# Reshaping a nanobody against an HPt domain

A histidine on the face of a helix is the landmark of this site, which belongs to an HPt domain-containing protein from Eubacteriales. HPt domains typically use a histidine to relay phosphoryl groups between signalling proteins.

Target sequence: MQRTDRAAFGISDFYEAVGGDLDEVIDRLEDLDMVKENLLDFSEDTAYAELTENLRKNDSKDAFRAAHTLKGICYTFGIGRLGDSAAAICEELRRGAFPTGEMTERLTKEYDLVIRAIGRLRDGR

Starting nanobody: QVQLVESGGGSVQAGGSLRLSCAASGTIDDIQYLGWFRQAPGKEREGVAALLIFLGRTYYADSVKGRFTVSLDNAKNTVYLQMNSLKPEDTALYYCAAVPLDPGSGGRYSVYKYWGQGTQVTVSA

Co-folded model of the target and the binder:
């Protein structure tokens, strides 16, 4: 008999976990398999790592570019909470300021949430 | 605010090729999605192709897959639709449309907010 885990963790569960909007994404892309494929690839994207590294280096230009990219990827796939945290950092950098510790802590928290949810999506549980 | 201007439409015999252009005002980095749509007389407007700006990925309707190609010239803020192996069924008014990265006051993230005027493509048997 096949091992029966608790309720399987699907793409709807992913969006609930990260506070996103699956219906909005489906309306634009119309292909759930394509959405899932791109979400699974999200952990391989370098925008978050580049953002945090360039903030640490006080490189506002490259930090802005990375924040803008992360924001764009997140909004493309309906990951609005992480996208909003990246957008806030993007706006501070556009003003010539660096993000506060609170803003970077929120970014890390939301990113970790998304990455854990992607892990669950990949494993199905 | 984004303004879109299509060009490149025209008449061609079946089997021919055309390249449509969609020039965007400002920077292409302010666009989350760019879509190509078409509407033939007596038919509903339909999506033809899409470009996810921040991921560089393209998607195509089944009816055009393998024949149409979307590309981006970032320096010129222009997206192209290369249409090969054209068929009479491809005759339509073609539009480009954009979902902005930031929808602004009153806008929605999921909606193609900006539309071009359209460019006519006519394919004769």
């Amino acid at each position: 008999m096949q091992r029966t885990d608790r309720a399987a963790f699907g793409i709807s569960d992913f969006y609930e976990a990260v506070g996103g909007d699956l219906d909005e994404v489906i309306d634009r892309l119309e292909d759930l398999d394509m959405v899932k494929e791109n979400l699974l690839d999200f952990s391989e994207d370098t925008a978050y790592a580049e953002l945090t590294e360039n903030l640490r280096k006080n490189d506002s230009k490259d930090a802005f570019r990375a924040a803008h990219t992360l924001k764009g990827i997140c909004y493309t796939f309906g990951i609005g909470r992480l996208g909003d945290s990246a957008a806030a950092i993007c706006e501070e950098l556009r003003r010539g300021a660096f993000p506060t510790g609170e803003m970077t802590e929120r970014l890390t928290k939301e990113y970790d949430l998304v990455i854990r949810a992607i892990g669950r999506l990949r494993d199905g549980r | 605010q984004v303004q879109l201007v299509e060009s490149g439409g025209g008449s061609v015999q079946a089997g021919g090729s055309l390249r449509l252009s969609c020039a965007a005002s400002g920077t292409i980095d302010d666009i989350q999605y760019l879509g190509w749509f078409r509407q033939a007389p007596g038919k509903e407007r339909e999506g033809v192709a899409a470009l996810l700006i921040f991921l560089g990925r393209t998607y195509y309707a089944d009816s055009v897959k393998g024949r149409f190609t979307v590309s981006l010239d970032n320096a010129k803020n222009t997206v192209y639709l290369q249409m090969n192996s054209l068929k009479p069924e491809d005759t339509a008014l073609y539009y480009c449309a954009a979902v902005p990265l930031d929808p602004g006051s009153g806008g929605r993230y999921s909606v193609y907010k900006y539309w071009g005027q359209g460019t006519q493509v006519t394919v004769s048997a």

All structures and outcomes here came from computer prediction, not from experiment. Residues are numbered sequentially along each chain, without an antibody numbering scheme. Every swap was made in the binder, on the best design so far.

## Phe54His and Leu101Met

The binder's Phe54, in CDR2, lay against the target's His68, Thr69, Gly72 and Ile73, while Leu101, in CDR3, touched target Lys71. With histidine and methionine in their places, the binder was predicted to stick less well than the starting design.

No reliable pose emerged, and the swaps were dropped. A polar histidine may suit the patch over target Gly72 and Ile73 poorly, although methionine could share the blame.

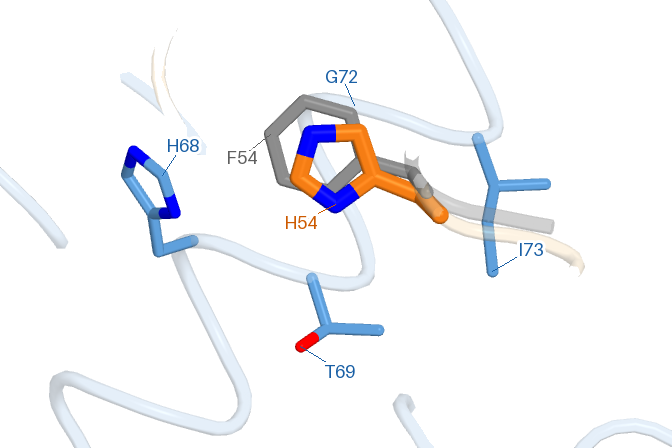
Phe54His beside target His68, Thr69, Gly72 and Ile73, with the old side chain gray, the new one orange and target residues blue. Here and below, any dashes link polar atoms that lie close in one sampled model; the text follows the consensus of the predictions, so the two can differ.

## Leu55Val and Asp102Arg

Leu55 in CDR2 rested on target Ile73 and Phe77, and Asp102 in CDR3 formed a salt bridge with target Lys71. Shortening the first and reversing the charge of the second gave what the prediction rated a better binder.

Valine kept both hydrophobic partners. Arg102 gave up the bridge and only grazed target Tyr75, while the binder's Gln32 gained a hydrogen bond to target Arg28. The bridge therefore seemed dispensable, though neither swap could be credited alone. Both were carried forward.

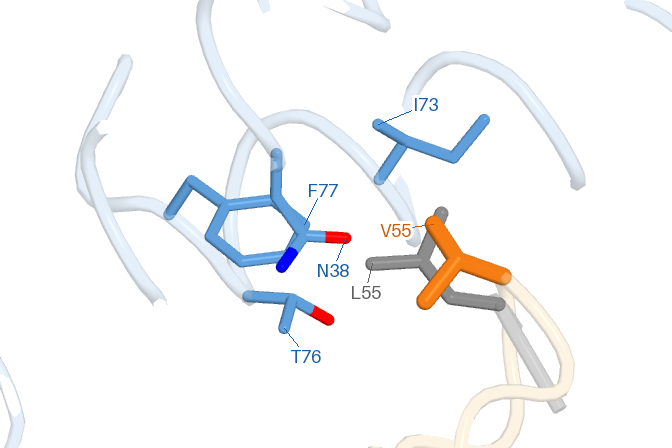
Leu55Val with target Asn38, Ile73, Thr76 and Phe77.

## Tyr33Trp and Phe54Ser

Tyr33 in CDR1 now leaned on target Leu29, and Phe54 covered target His68, Gly72 and Ile73. Introduced together, tryptophan and serine gave a predicted affinity that was severely compromised.

The binder could not be placed with confidence, and neither swap was kept. Serine probably left the hydrophobic patch uncovered, and tryptophan may have crowded its surroundings.

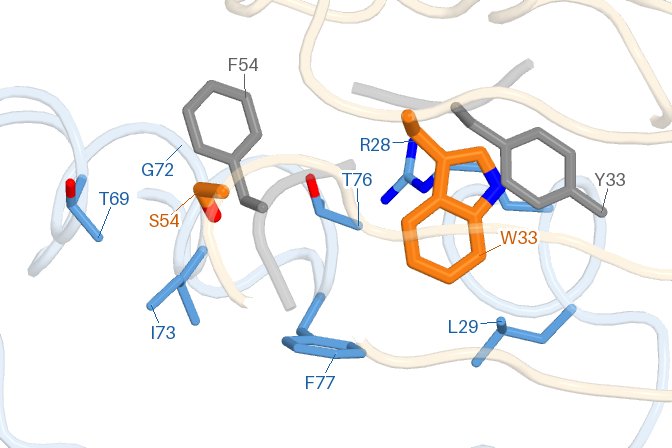
Tyr33Trp and Phe54Ser with target Arg28, Leu29, Thr69, Gly72, Ile73, Thr76 and Phe77.

## Val55Leu and Gly106Ser

Val55 touched target Ile73 and Phe77, whereas Gly106 in CDR3 had no steady partner. With leucine restored and serine added, the modelled binder ended up binding far worse, so the pair was discarded.

There was no dependable pose to inspect. Leucine had fitted in the starting design, which casts some suspicion on serine: glycine permits backbone shapes that other residues resist. Leucine might also have fitted less well alongside Arg102.

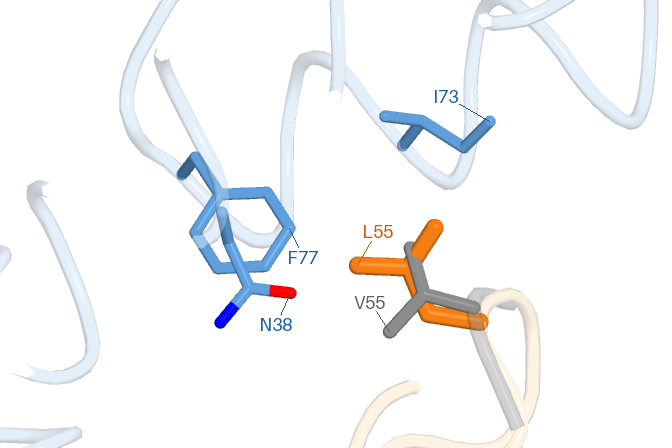
Val55Leu, with the variant laid onto the earlier design's pose, near target Asn38, Ile73 and Phe77.

## Val55Trp and Arg108Asn

Consider tryptophan in place of Val55, on the same target Ile73 and Phe77, together with asparagine for Arg108, a CDR3 residue without a lasting contact. This pair greatly worsened predicted binding and was set aside.

The pose was again uncertain. Tryptophan may have been too bulky for a spot that had accommodated valine and leucine, but an indirect effect of losing Arg108 could not be excluded.

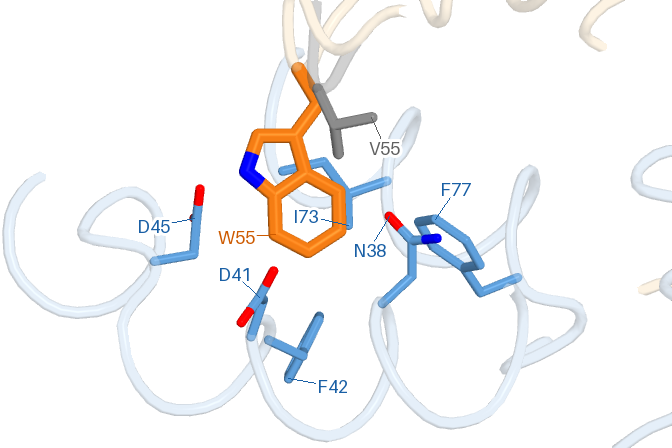
Val55Trp with target Asn38, Asp41, Phe42, Asp45, Ile73 and Phe77.

## Leu101Thr

Leu101 sat against the ring of target Tyr75. Putting threonine there brought predicted binding down relative to the best design so far.

No trustworthy pose remained. Because this swap came alone, the loss belonged to position 101, where a short, polar side chain probably could not replace leucine's reach and hydrophobic surface. Leucine stayed.

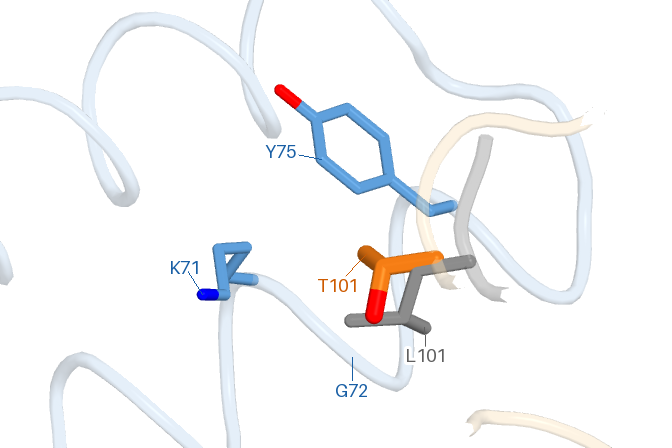
Leu101Thr with target Lys71, Gly72 and Tyr75.

## Tyr33Ile and Pro103Arg

Tyr33 touched target Leu29, and Pro103 in CDR3 made no consistent contact. The binder bearing isoleucine and arginine at these positions was predicted to stick far better than the best design so far.

Ile33 settled against target Arg28. Arg103 stretched across target Tyr75 and Gly80 to form a salt bridge with Asp84. The binder's Asp29 and Leu101 also picked up target His68, while Gln32 no longer pressed on target Thr76. Arginine's long stem and charged tip plausibly suited an aromatic surface ending in an acid, though isoleucine may have contributed too. Both swaps were retained.

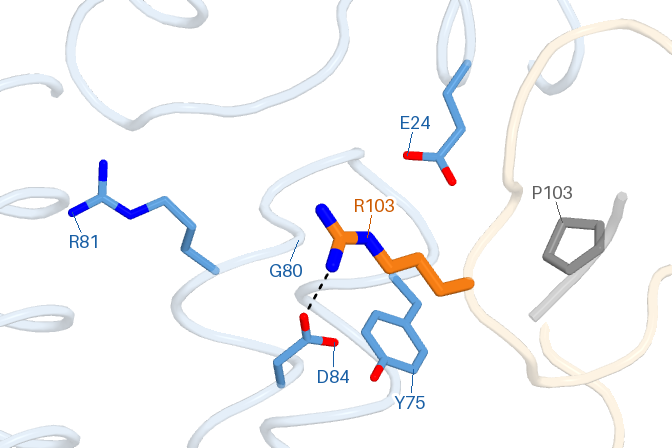
Pro103Arg, with the old binder laid onto the new pose, among target Glu24, Tyr75, Gly80, Arg81 and Asp84.

## Arg57Lys and Pro100Glu

Arg57 in CDR2 hydrogen-bonded to target Asn38 and formed a salt bridge with Asp41. Pro100 in CDR3 had no regular partner. Swapping them for lysine and glutamate was, by prediction, probably a neutral change.

Lysine preserved the hydrogen bond and the bridge, suggesting that either basic side chain could serve, and Glu100 found no steady contact. Around target His68, the binder's Asp30 gained a hydrogen bond as Asp29 and Leu101 lost their packing. The pair was not adopted.

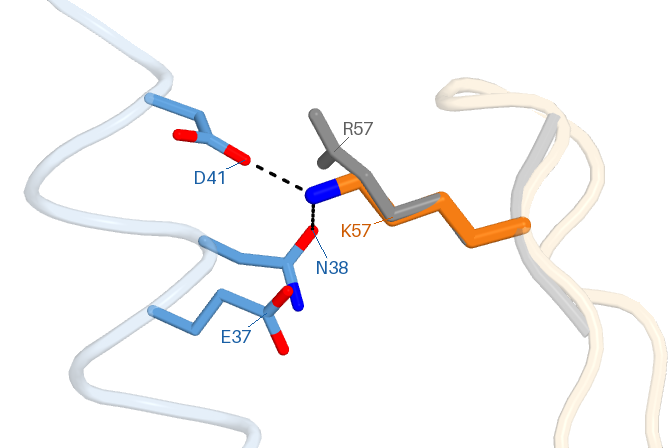
Arg57Lys with target Glu37, Asn38 and Asp41.

## Leu52Ile and Arg103Met

Leu52 in CDR2 touched target Phe77, and Arg103 spanned target Tyr75, Gly80 and Asp84. Once isoleucine and methionine were introduced, the computed affinity was compromised.

Ile52 kept target Phe77 and added Leu29, but Met103 merely brushed target Arg28. The binder's Leu101 also let go of target His68 and Lys71. Losing the charge that paired with target Asp84 was the likelier cause, and both swaps were dropped.

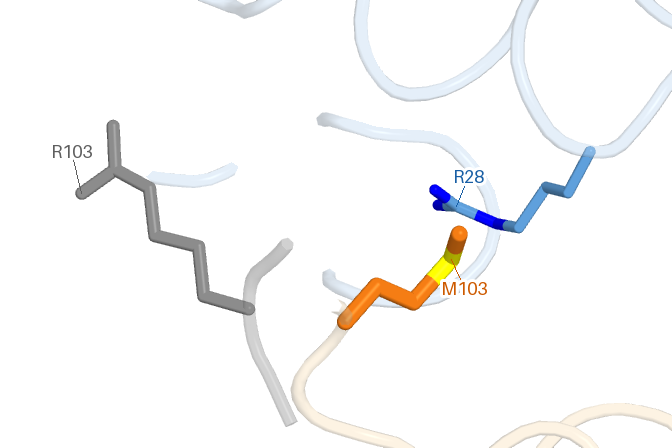
Arg103Met, with the old binder laid onto the new pose, near target Arg28.

## Val55Ser and Arg103Leu

Val55 nestled against target Ile73 and Phe77, while Arg103 held its bridge to target Asp84. With serine and leucine substituted, the binder was expected to end up binding far worse.

No convincing pose was found, and the design was abandoned. Either mismatch could explain this, since serine offered a hydroxyl to a hydrophobic patch and leucine offered no charge to an acid.

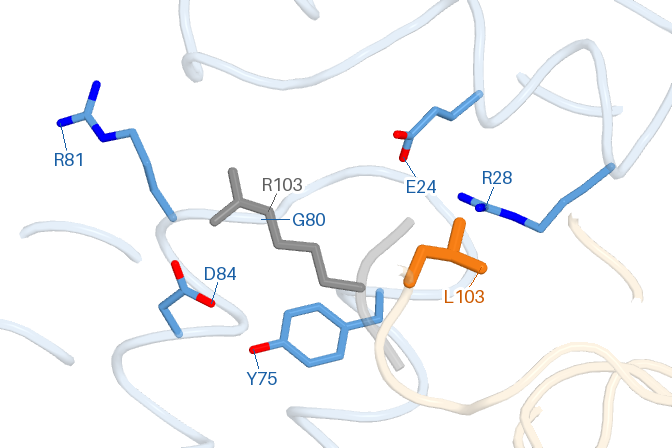
Arg103Leu with target Glu24, Arg28, Tyr75, Gly80, Arg81 and Asp84.

## Lys113Asp

Consider next a charge reversal at Lys113, a CDR3 residue with no stable target contact. Aspartate here improved predicted binding and was carried forward.

Asp113 made no steady contact either. The binder's Arg57 gained a salt bridge to target Glu37 and lay less closely against Asn38, but these distant changes did not clearly explain the gain. An effect on loop shape or overall charge was possible.

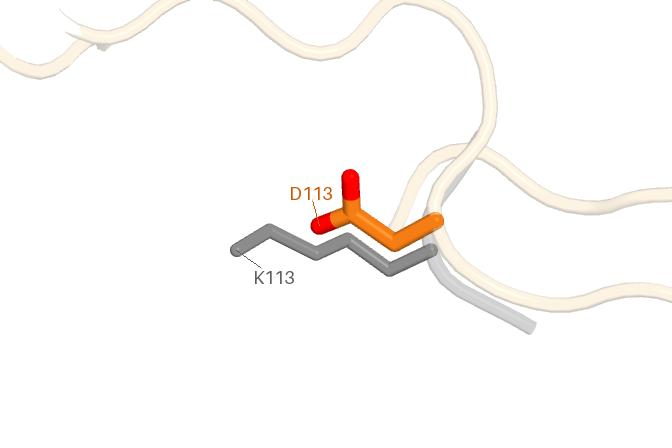
Lys113Asp, with no target residue close enough to be drawn.

## Ile33Thr and Arg103Lys

Ile33 rested on target Arg28, and Arg103 reached over target Tyr75 and Gly80 to Asp84. Threonine and lysine in these places lowered predicted binding, and neither was kept.

Lys103 retained arginine's partners and the bridge, whereas Thr33 had no steady contact. The pose shifted, and the binder's Leu52 and Val55 lost target Phe77 and Ile73, respectively. This pointed toward the smaller residue at 33, without clearing lysine.

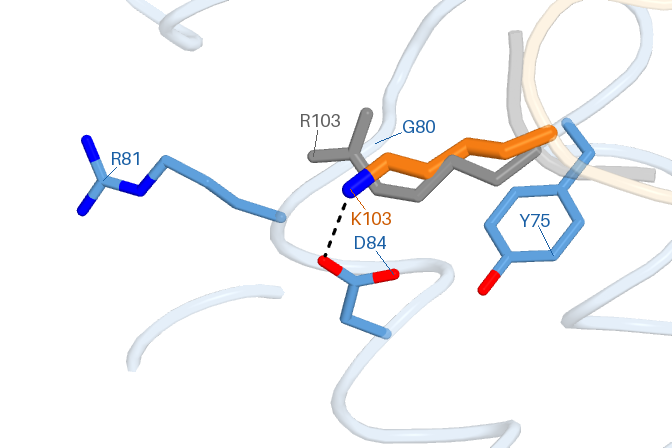
Arg103Lys with target Tyr75, Gly80, Arg81 and Asp84.

## Ile33Val and Phe54Tyr

Ile33 touched target Arg28, while Phe54 covered target His68, Thr69, Gly72 and Ile73. The binder bearing valine and tyrosine was predicted to stick far worse than the best design so far, which therefore stood.

Tyr54 stayed on the same patch and hydrogen-bonded to target His68. Val33, like threonine before it, lost hold of target Arg28, and Val55 again slipped off target Ile73. Isoleucine's extra length may have helped seat the binder, although tyrosine's hydroxyl could also have disturbed the fit.

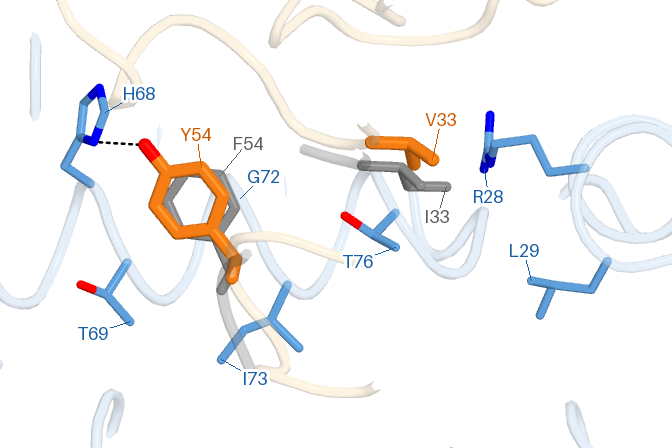
Phe54Tyr and Ile33Val with target Arg28, Leu29, His68, Thr69, Gly72, Ile73 and Thr76.

## Arg57Lys and Tyr109Arg

Arg57 now bridged target Glu37 and Asp41 and hydrogen-bonded to Asn38. Tyr109 in CDR3 only skimmed target Asp27. Replacing them with lysine and arginine made, in the prediction, a better binder, and both swaps were kept.

Lys57 held target Asn38 and Asp41 but gave up Glu37, and Arg109 had no settled partner, so the contacts did not account for the gain. Lysine had earlier been part of a neutral pair, hinting that Arg109 helped, perhaps through loose attraction to this acidic target.

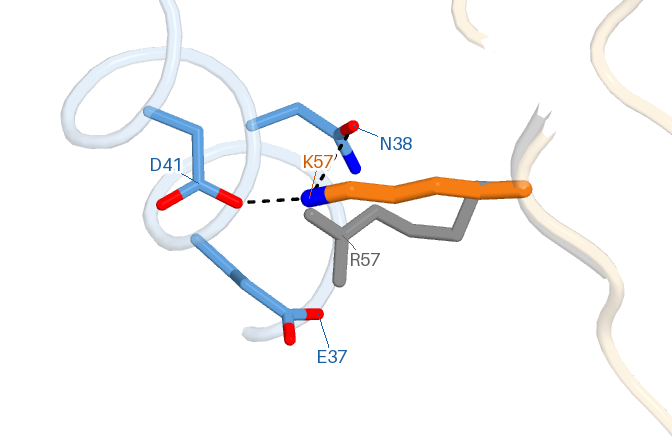
Arg57Lys with target Glu37, Asn38 and Asp41.

## Phe54Met and Arg103Lys

Phe54 still lay across target His68, Thr69, Gly72 and Ile73, and Arg103 still paired with target Asp84. Introducing methionine and lysine weakened the predicted affinity, so the pair was rejected.

Met54 kept target Gly72 and Ile73 but missed His68 and Thr69. Lys103 again preserved the bridge, while the binder's Leu101 traded target Lys71 and Tyr75 for Gly72. A flexible chain probably covered this surface less well than a flat ring, though lysine may have cost something too.

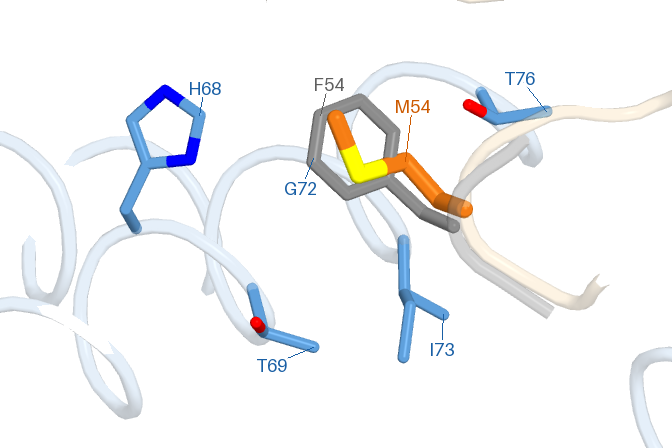
Phe54Met with target His68, Thr69, Gly72, Ile73 and Thr76.

## The resulting design

The best design overall carried Tyr33Ile, Leu55Val, Arg57Lys, Asp102Arg, Pro103Arg, Tyr109Arg and Lys113Asp. It was predicted to bind far better than the starting nanobody, with a confidently modelled interface.

Final sequence: QVQLVESGGGSVQAGGSLRLSCAASGTIDDIQILGWFRQAPGKEREGVAALLIFVGKTYYADSVKGRFTVSLDNAKNTVYLQMNSLKPEDTALYYCAAVPLRRGSGGRRSVYDYWGQGTQVTVSA

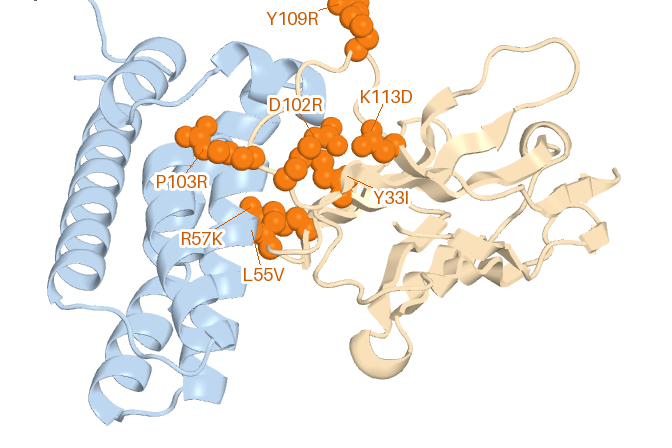
The whole final complex, with the target pale blue, the binder pale orange and side chains that differ from the start as orange spheres.

## What this target wants

The predictions favored a hydrophobic centre. The binder's Phe54 covered the target from His68 to Ile73, compact Val55 and Leu52 met target Phe77, and Leu101 lay against target His68, Lys71 and Tyr75. Beside these, Ile33 rested on target Arg28, supported by hydrogen bonds from Gln32 and the backbone of Gly104.

At the edges, they favored long, positive side chains: arginine at binder position 103 for target Asp84, and lysine or arginine at 57 for target Asn38 and Asp41, with the binder's Tyr59 hydrogen-bonding nearby. Asp113 helped for reasons that remained unclear.

The predictions disfavored designs that replaced Phe54, put serine or tryptophan at 55, shortened Ile33, removed the charge at 103 or placed threonine at 101. Only the last of these was tested alone, so the others are best treated as cautions drawn from paired swaps.